The target was a histidine kinase from Paracoccaceae, possibly a single domain of it.

Target sequence: MIDWTRVLELREEVGQSEFAPVLELFMDEVEEIVMRLSRDDPAKLARDLHFLKGSAWNLGFAEFGALCQSSETQTLRGQLAEISIKQIISCYSRSKQLFMRDLARMVDDREGGQAGVA

Starting minibinder sequence: GLMKERFSSLRSIRESGLSAEEIIEKIEELLEEIKEKRKNSTDEEDKDTYELIYYLVRRYLKRFIEEQRRR

In silico complex, binder last:
């Protein structure tokens, strides 16, 4: 499920003209990290999961963010066998699909009130 | 917020009419400013936000440079 309230907050935060470019940068950075996740270096895995958690929050990927948070906690506790890289990638892919499918409809929202007063 | 301030700065630089080389220099200065803001922040949420912004602006700079190389 996508937290579209948070996505709209991001749009207001960065400005409408920067929203699409910023989303593209977010997705590029997140995807590069997700595709390189590995349990070989637990300290790096923890840092990567921490970054992915913060990025998921900004993109409204609530389920992916929760998975990154629980996986980060497991990594810090040395519970690496409990972490499924495949599950993390699958969750990201599902979140991205939902996000991209509904993005135009959910953010092309101009009825909501006073359009640009600035 | 922190993202608006940093991306407003980036937008100003991009729309400045400066040469590509001048734009690159300004973005590199912005990256250093973001690093200092992160270092000096006492709030962990702000630190995480600045780190995120840093990587996004750095990725923008990389793409900008690659676009200029194609000219």
């Amino acid at each position: 499920m996508i937290d579209w309230t948070r996505v709209l907050e991001l749009r207001e935060e960065v400005g409408q003209s920067e929203f699409a470019p910023v989303l593209e940068l977010f997705m590029d950075e997140v995807e590069e990290i997700v595709m390189r996740l590995s349990r070989d270096d637990p300290a790096k895995l923890a840092r990567d999961l921490h970054f992915l958690k913060g990025s998921a929050w900004n993109l409204g990927f609530a389920e992916f963010g929760a998975l990154c948070q629980s996986s980060e906690t497991q990594t810090l506790r040395g519970q690496l066998a409990e972490i499924s890289i495949k599950q993390i990638i699958s969750c990201y892919s599902r979140s991205k699909q939902l996000f991209m499918r509904d993005l135009a409809r959910m953010v092309d929202d101009r009825e909501g009130g006073q359009a640009g007063v600035a | 917020g922190l993202m608006k301030e940093r991306f407003s700065s980036l937008r100003s630089i991009r729309e400045s009419g400066l040469s590509a080389e001048e734009i690159i220099e300004k973005i590199e200065e912005l990256l250093e400013e973001i690093k200092e803001k992160r270092k000096n922040s006492t709030d962990e949420e702000d630190k995480d936000t600045y780190e995120l912004i840093y990587y996004l602006v750095r990725r923008y700079l990389k793409r900008f440079i690659e676009e200029q190389r194609r000219r």

All structures and effects on binding described here were computed, and none was tested by experiment.

## Variant 1: R59K

The substitution R59K, in the binder's third helix, was predicted to destabilize the complex. Arg59 had lain against the target's Leu25, Asp28 and Glu29 and formed salt bridges with its Glu29 and Glu32. With lysine, the model could not place the binder reliably. The charge was unchanged, so arginine's reach and broad guanidinium group may have been what suited this acidic patch. The starting design remained the incumbent, the best so far.

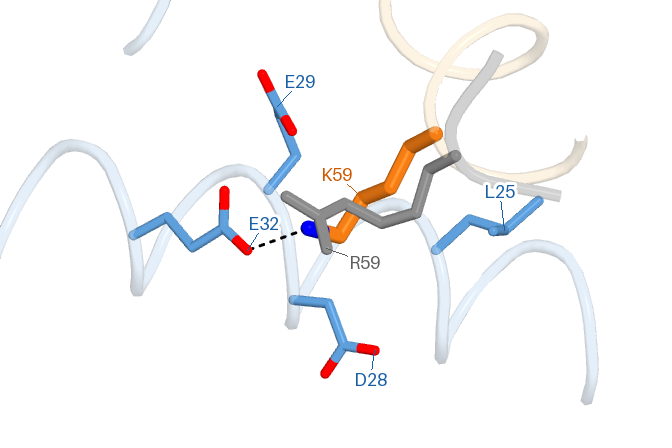
R59K beside target Leu25, Asp28, Glu29 and Glu32, with the old side chain in gray, the new one in orange and target residues in blue. In every panel, a dashed line is a polar contact in that particular model; the text follows the consensus of the predictions, so the two can differ.

## Variant 2: E25Q

E25Q, in the binder's second helix, left predicted binding about the same. Neither glutamate nor glutamine kept up any contact with the target, which probably explains why losing the charge mattered so little. The incumbent stayed.

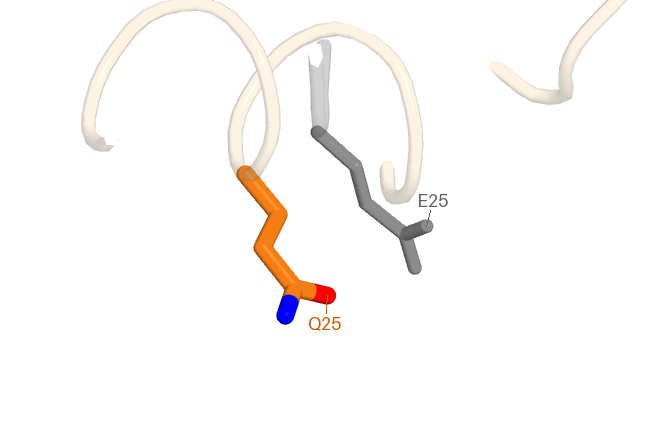
E25Q, with no target residue near enough to be drawn.

## Variant 3: M3P

With M3P in its first helix, the binder was less likely to bind, by the model. Met3 had rested on the target's Glu13 and Val14, whereas the variant had no dependable docking position. Proline lacks methionine's reach and constrains the backbone, and either could have been responsible. Met3 was retained.

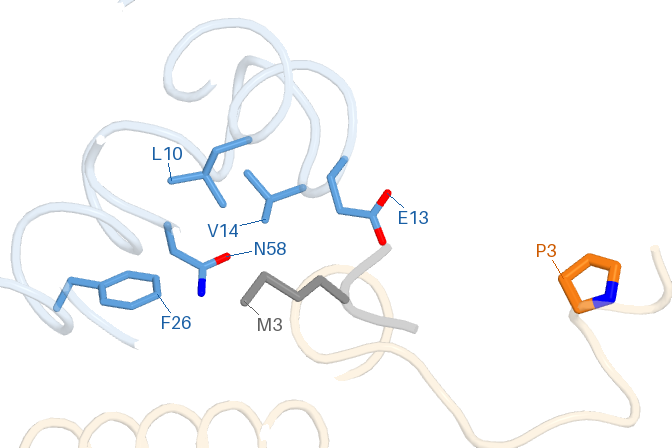
M3P laid onto the earlier design's pose, near target Leu10, Glu13, Val14 and Phe26.

## Variant 4: L56W

L56W, in the third helix, gave a poorer predicted binder and was dropped. Leu56 had sat against a hydrophobic patch formed by the target's Leu25 and Phe26. Tryptophan is also hydrophobic, yet it left the arrangement of the complex uncertain. Its large, rigid ring system may not have fitted the space.

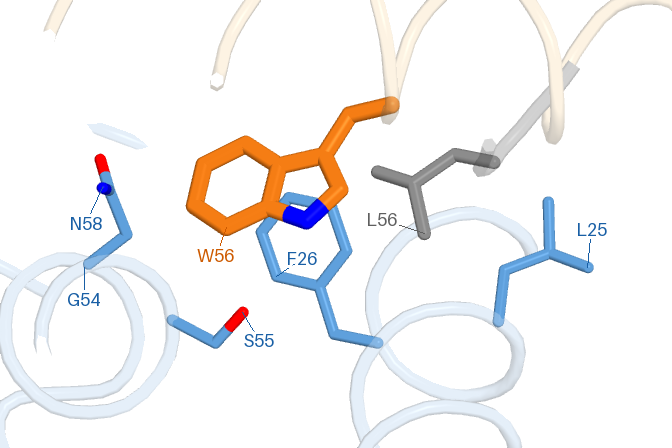
L56W among target Leu25, Phe26, Gly54, Ser55 and Asn58.

## Variant 5: Y55R

The neighboring substitution Y55R was predicted to stabilize the complex. Tyr55 had leaned on the target's Glu29 and Phe51. Arginine preserved that packing and added a salt bridge to Glu29. The likely advantage was a side chain long enough to cover the same surface while answering its negative charge. This variant became the incumbent.

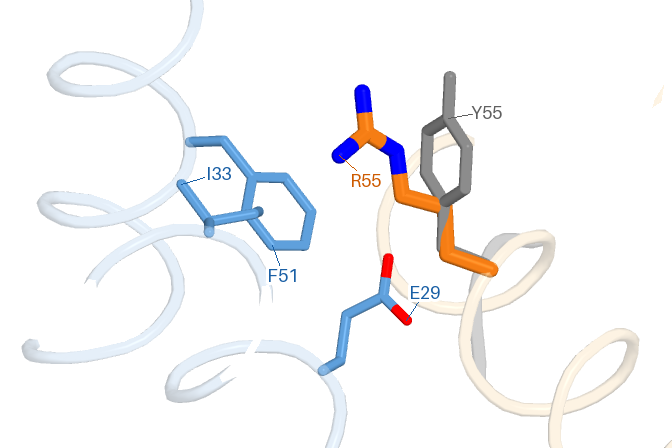
Y55R with target Glu29, Ile33 and Phe51.

## Variant 6: L56M

The L56M variant was expected to bind about as well as the incumbent. Like leucine, methionine touched the target's Leu25 and Phe26, and it also reached Val22. Elsewhere, binder Thr49 gained a hydrogen bond to target Asn58, while binder Arg63 came off target Leu25. The site apparently tolerated a flexible hydrophobic chain of similar size, but these changes brought no net benefit, and Leu56 stayed.

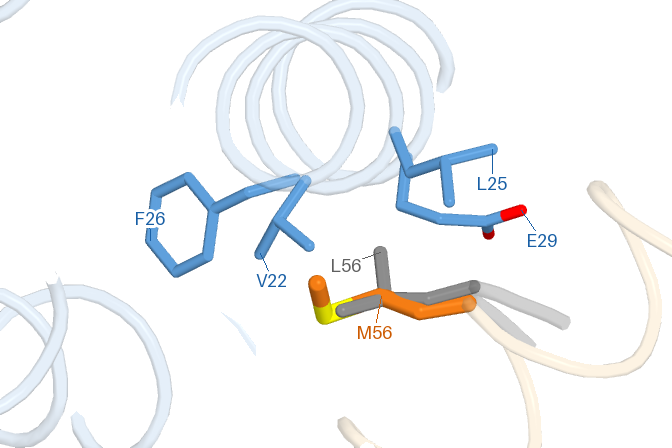
L56M beside target Val22, Leu25, Phe26 and Glu29.

## Variant 7: L52I

L52I, also in the third helix, produced a better predicted binder. In the incumbent, Leu52 had contacted the target's Phe26, Phe51 and Asn58. Isoleucine kept the aromatic partners and exchanged Asn58 for Gly54. Branching nearer the backbone may have given a closer fit, evidently enough to outweigh the loss of the salt bridge between binder Arg63 and target Glu24. L52I was carried forward with Y55R.

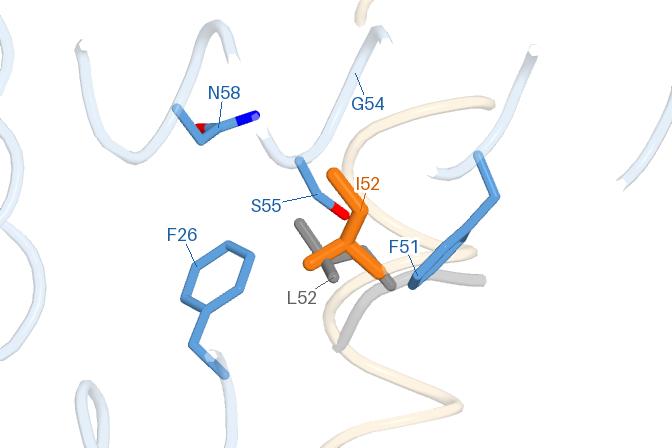
L52I among target Phe26, Phe51, Gly54, Ser55 and Asn58.

## Variant 8: R11K

By the model, R11K in the first helix made binding neither more nor less likely. Arg11 had lain against target Glu18 and formed a salt bridge with it, while lysine only grazed the target's Ser17 and Glu18. That particular bridge therefore seemed dispensable, at least while a positive charge remained nearby. The incumbent kept Arg11.

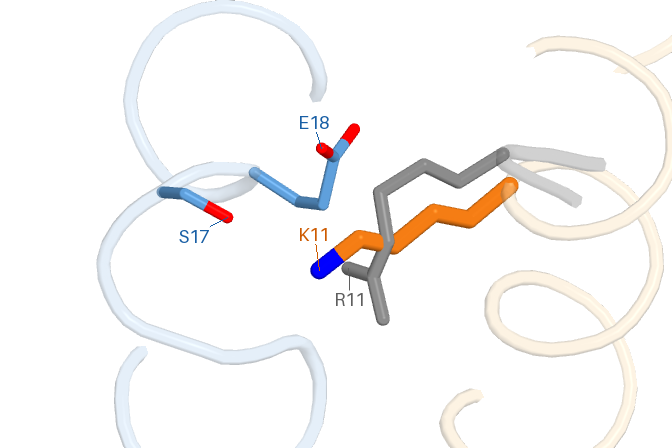
R11K next to target Ser17 and Glu18.

## Variant 9: K4L

K4L had no appreciable effect on the predicted stability of the complex. Lysine and leucine both rested against target Glu13 and made a backbone-to-backbone hydrogen bond with it. Such a bond needs no particular side chain, which may explain the tolerance. Binder Arg63 regained its salt bridge to target Glu24 without evident benefit, and the substitution was not adopted.

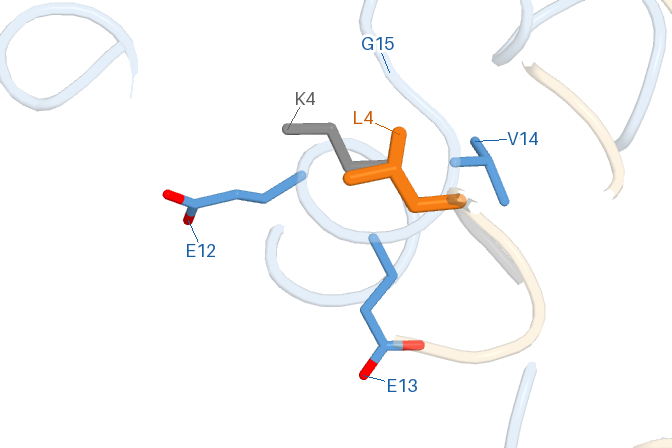
K4L alongside target Glu12, Glu13, Val14 and Gly15.

## Variant 10: D48R

Introducing D48R into the third helix was predicted to destabilize the complex severely. Asp48 had nestled against target His50 and hydrogen-bonded to it. Arginine gave up those interactions and brought a positive charge close to target Lys53, while binder Met3 lost a contact with target Phe26. Replacing a favorable polar pairing with repulsion plausibly accounted for the large penalty. Asp48 stayed.

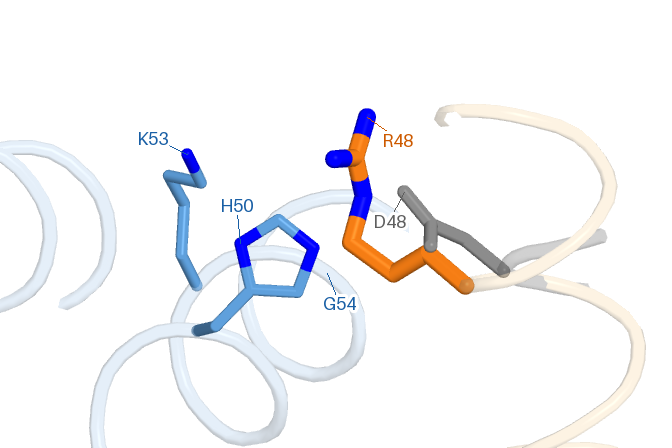
D48R with target His50, Lys53 and Gly54.

## Variant 11: M3E

The M3E variant was expected to be a much weaker binder and was discarded. In the incumbent, Met3 lay against the target's Val14 and Phe26, but with glutamate no trustworthy bound arrangement emerged. Pressing a carboxylate against these nonpolar residues would probably strip away its water without supplying a partner in return.

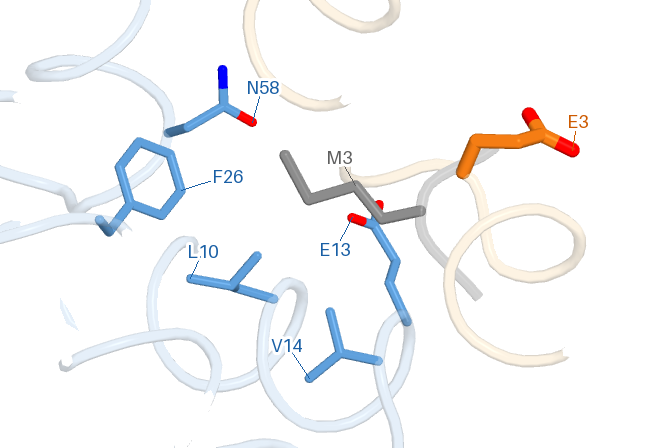
M3E laid onto the earlier design's pose, near target Leu10, Glu13, Val14 and Phe26.

## Variant 12: L10F

L10F, in the binder's first helix, made the design more likely to bind, by the model. Neither leucine nor phenylalanine touched the target consistently, so direct contacts did not explain the result.

The changes lay elsewhere and were mixed. Binder Phe7 gained contact with target Val14, and binder Arg63 recovered its salt bridge to target Glu24. Meanwhile, binder Met3 left target Phe26, binder Lys4 lost its backbone hydrogen bond to target Glu13, and binder Glu15 approached the similarly charged target Glu18. The larger ring may have adjusted how the first helix sat within the binder. L10F joined the incumbent.

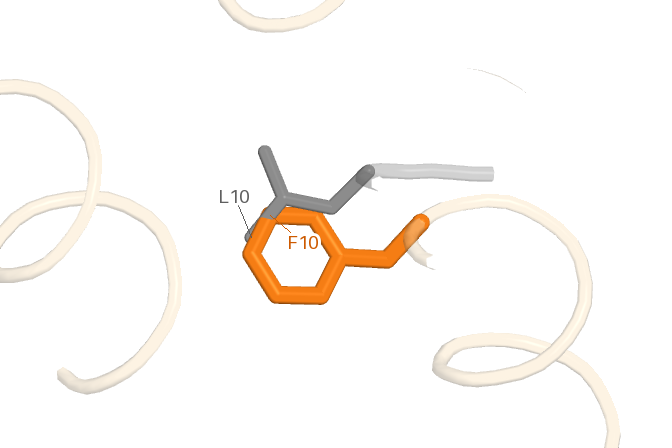
L10F, with no target residue close enough to appear.

## Variant 13: M3N

M3N yielded a far poorer predicted binder. Met3 had been resting on target Val14, whereas asparagine merely brushed target Glu13. The loss spread along the helix, as binder Lys4 came away from target Glu13 and binder Phe7 from target Val22. This suggested that methionine helped seat the whole segment in a way a short polar amide could not. The incumbent stood.

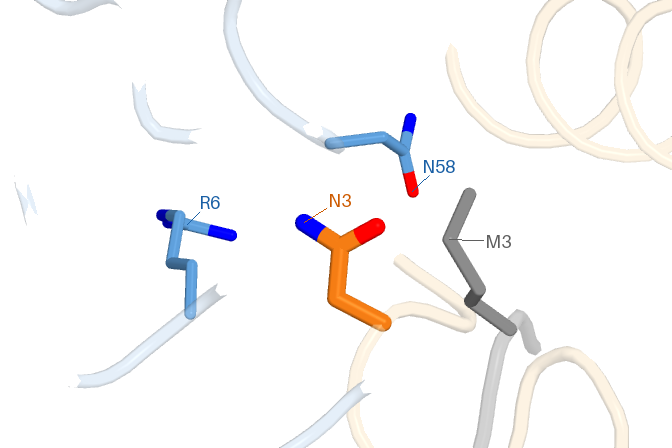
M3N with the old binder laid onto the new pose, near target Arg6 and Asn58.

## Variant 14: D48N

With D48N, the design was expected to be a weaker binder. Asparagine is almost the same shape as aspartate, but it lost the hydrogen bond to target His50 and only skimmed the target's His50, Phe51 and Gly54. Taken with D48R, this pointed to a preference for the negative carboxylate, since neutralizing it was costly and substituting a long positive side chain was costlier still. Asp48 was kept.

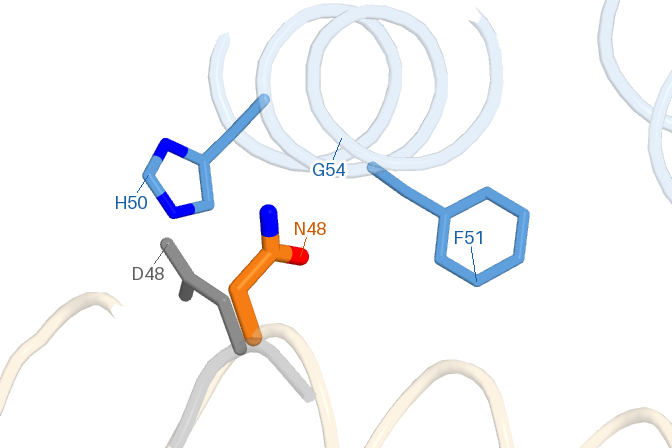
D48N beside target His50, Phe51 and Gly54.

## Variant 15: M3S

By the model, M3S left the design far less likely to bind, and it was set aside. Where Met3 had contacted target Val14, the serine variant could not be docked with confidence. Serine is small and uncharged, so crowding or charge alone could hardly explain the results at this position. What proline, glutamate, asparagine and serine all lacked was a long nonpolar side chain.

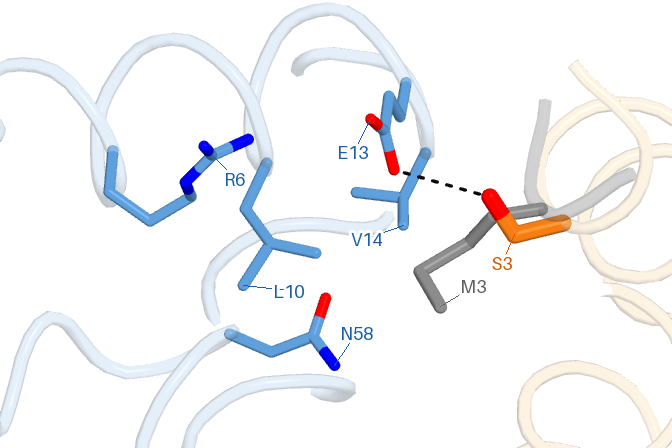
M3S near target Arg6, Leu10, Glu13, Val14 and Asn58.

## Variant 16: L56I

The L56I variant was expected to be a stronger binder. Isoleucine kept leucine's contacts with the target's Leu25 and Phe26 and added Val22. Binder Arg58 gained a salt bridge to target Glu29, binder Met3 shifted from the target's Val14 to its Leu10, and binder Ile52 left target Gly54.

Methionine at position 56 had also reached Val22 without benefit, albeit in an earlier incumbent, so that contact was probably not the whole explanation. Isoleucine's compact, branched shape may have seated the helix more favorably. This variant took over as the incumbent.

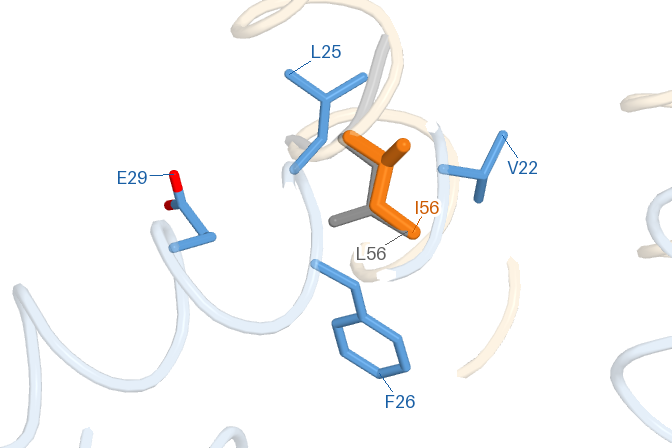
L56I with target Val22, Leu25, Phe26 and Glu29.

## Variant 17: R14E

R14E, a charge reversal in the first helix, was predicted to destabilize the complex. Arg14 had formed a salt bridge with target Glu18, and the substitution put a negative charge beside that same carboxylate. The simplest reading was that attraction had become repulsion. Arg14 remained.

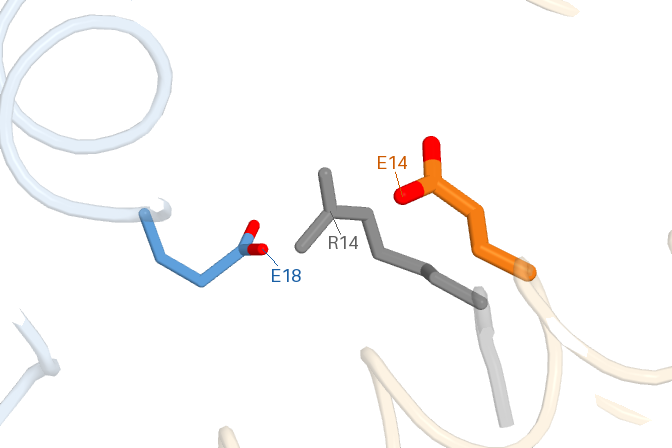
R14E next to target Glu18.

## Variant 18: R11I

A poorer predicted binder resulted from R11I. Both arginine and isoleucine lay against target Glu18, so the contacts alone did not account for the difference. Since lysine had been tolerated earlier, this position may favor a long, positive side chain near the acidic residue even without a defined salt bridge. The incumbent was unchanged.

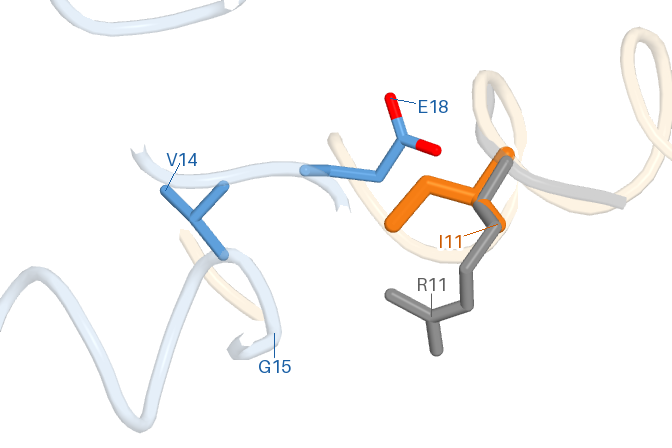
R11I beside target Val14, Gly15 and Glu18.

## Variant 19: I56A

I56A made the design less likely to bind, by the model. Alanine still touched the target's Leu25 and Phe26 but no longer reached Val22. Binder Arg58 lost its salt bridge to target Glu29, and binder Arg63 came off target Leu25. The binder's Met3 and Phe7 gained contact with target Phe26, which did not make up the difference. Alanine probably underfilled a site that tryptophan had overfilled, and Ile56 was retained.

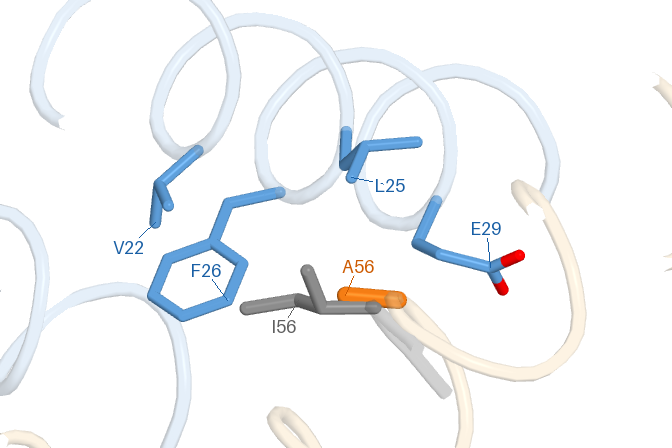
I56A among target Val22, Leu25, Phe26 and Glu29.

## What the predictions favored

The best design overall was variant 16, which carried Y55R, L52I, L10F and L56I. It was a far better predicted binder than the starting design, and its interface was modeled with confidence.

Final sequence: GLMKERFSSFRSIRESGLSAEEIIEKIEELLEEIKEKRKNSTDEEDKDTYEIIYRIVRRYLKRFIEEQRRR

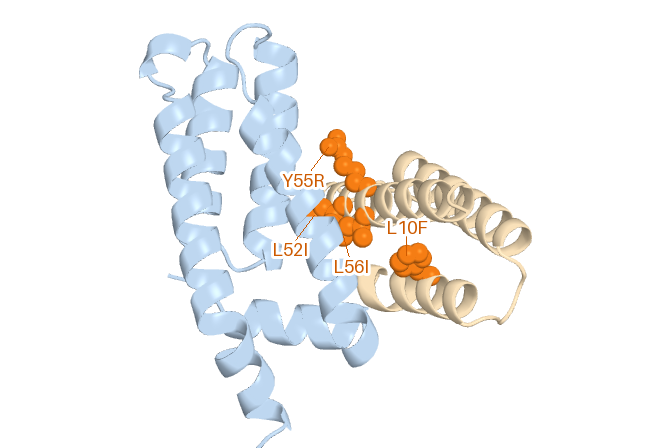
The whole final complex, with the target in pale blue, the binder in pale orange and the side chains that differ from the start as orange spheres.

Against this target, the predictions favored a closely fitted hydrophobic center bordered by complementary charges. On the binder's third helix, Ile52 covered the target's Phe26 and Phe51, and Ile56 covered its Val22, Leu25 and Phe26. Isoleucine was preferred to leucine at both positions. On the first helix, binder position 3 favored the long nonpolar methionine over every alternative tried. Nearby, binder Phe7 lay on the target's Val14 and Val22, although it was never varied.

Around that center, the model favored positive side chains facing the target's acidic residues: binder Arg55 at Glu29, binder Arg59 at Glu29 and Glu32, and binder Arg14 at Glu18, with arginine or lysine at binder position 11. The binder's Arg58 and Arg63 also formed salt bridges, but their importance was not tested directly. Binder position 48 instead favored aspartate, facing the target's His50 and close to its Lys53. Phenylalanine was preferred to leucine at binder position 10, apparently for an indirect reason.

The predictions argued against proline or polar residues at binder position 3, very small or very bulky residues at 56, isoleucine at 11, and charges at 14 or 48 that matched the neighboring target charge. Even the seemingly conservative choices of lysine at 59 and asparagine at 48 were expected to weaken binding.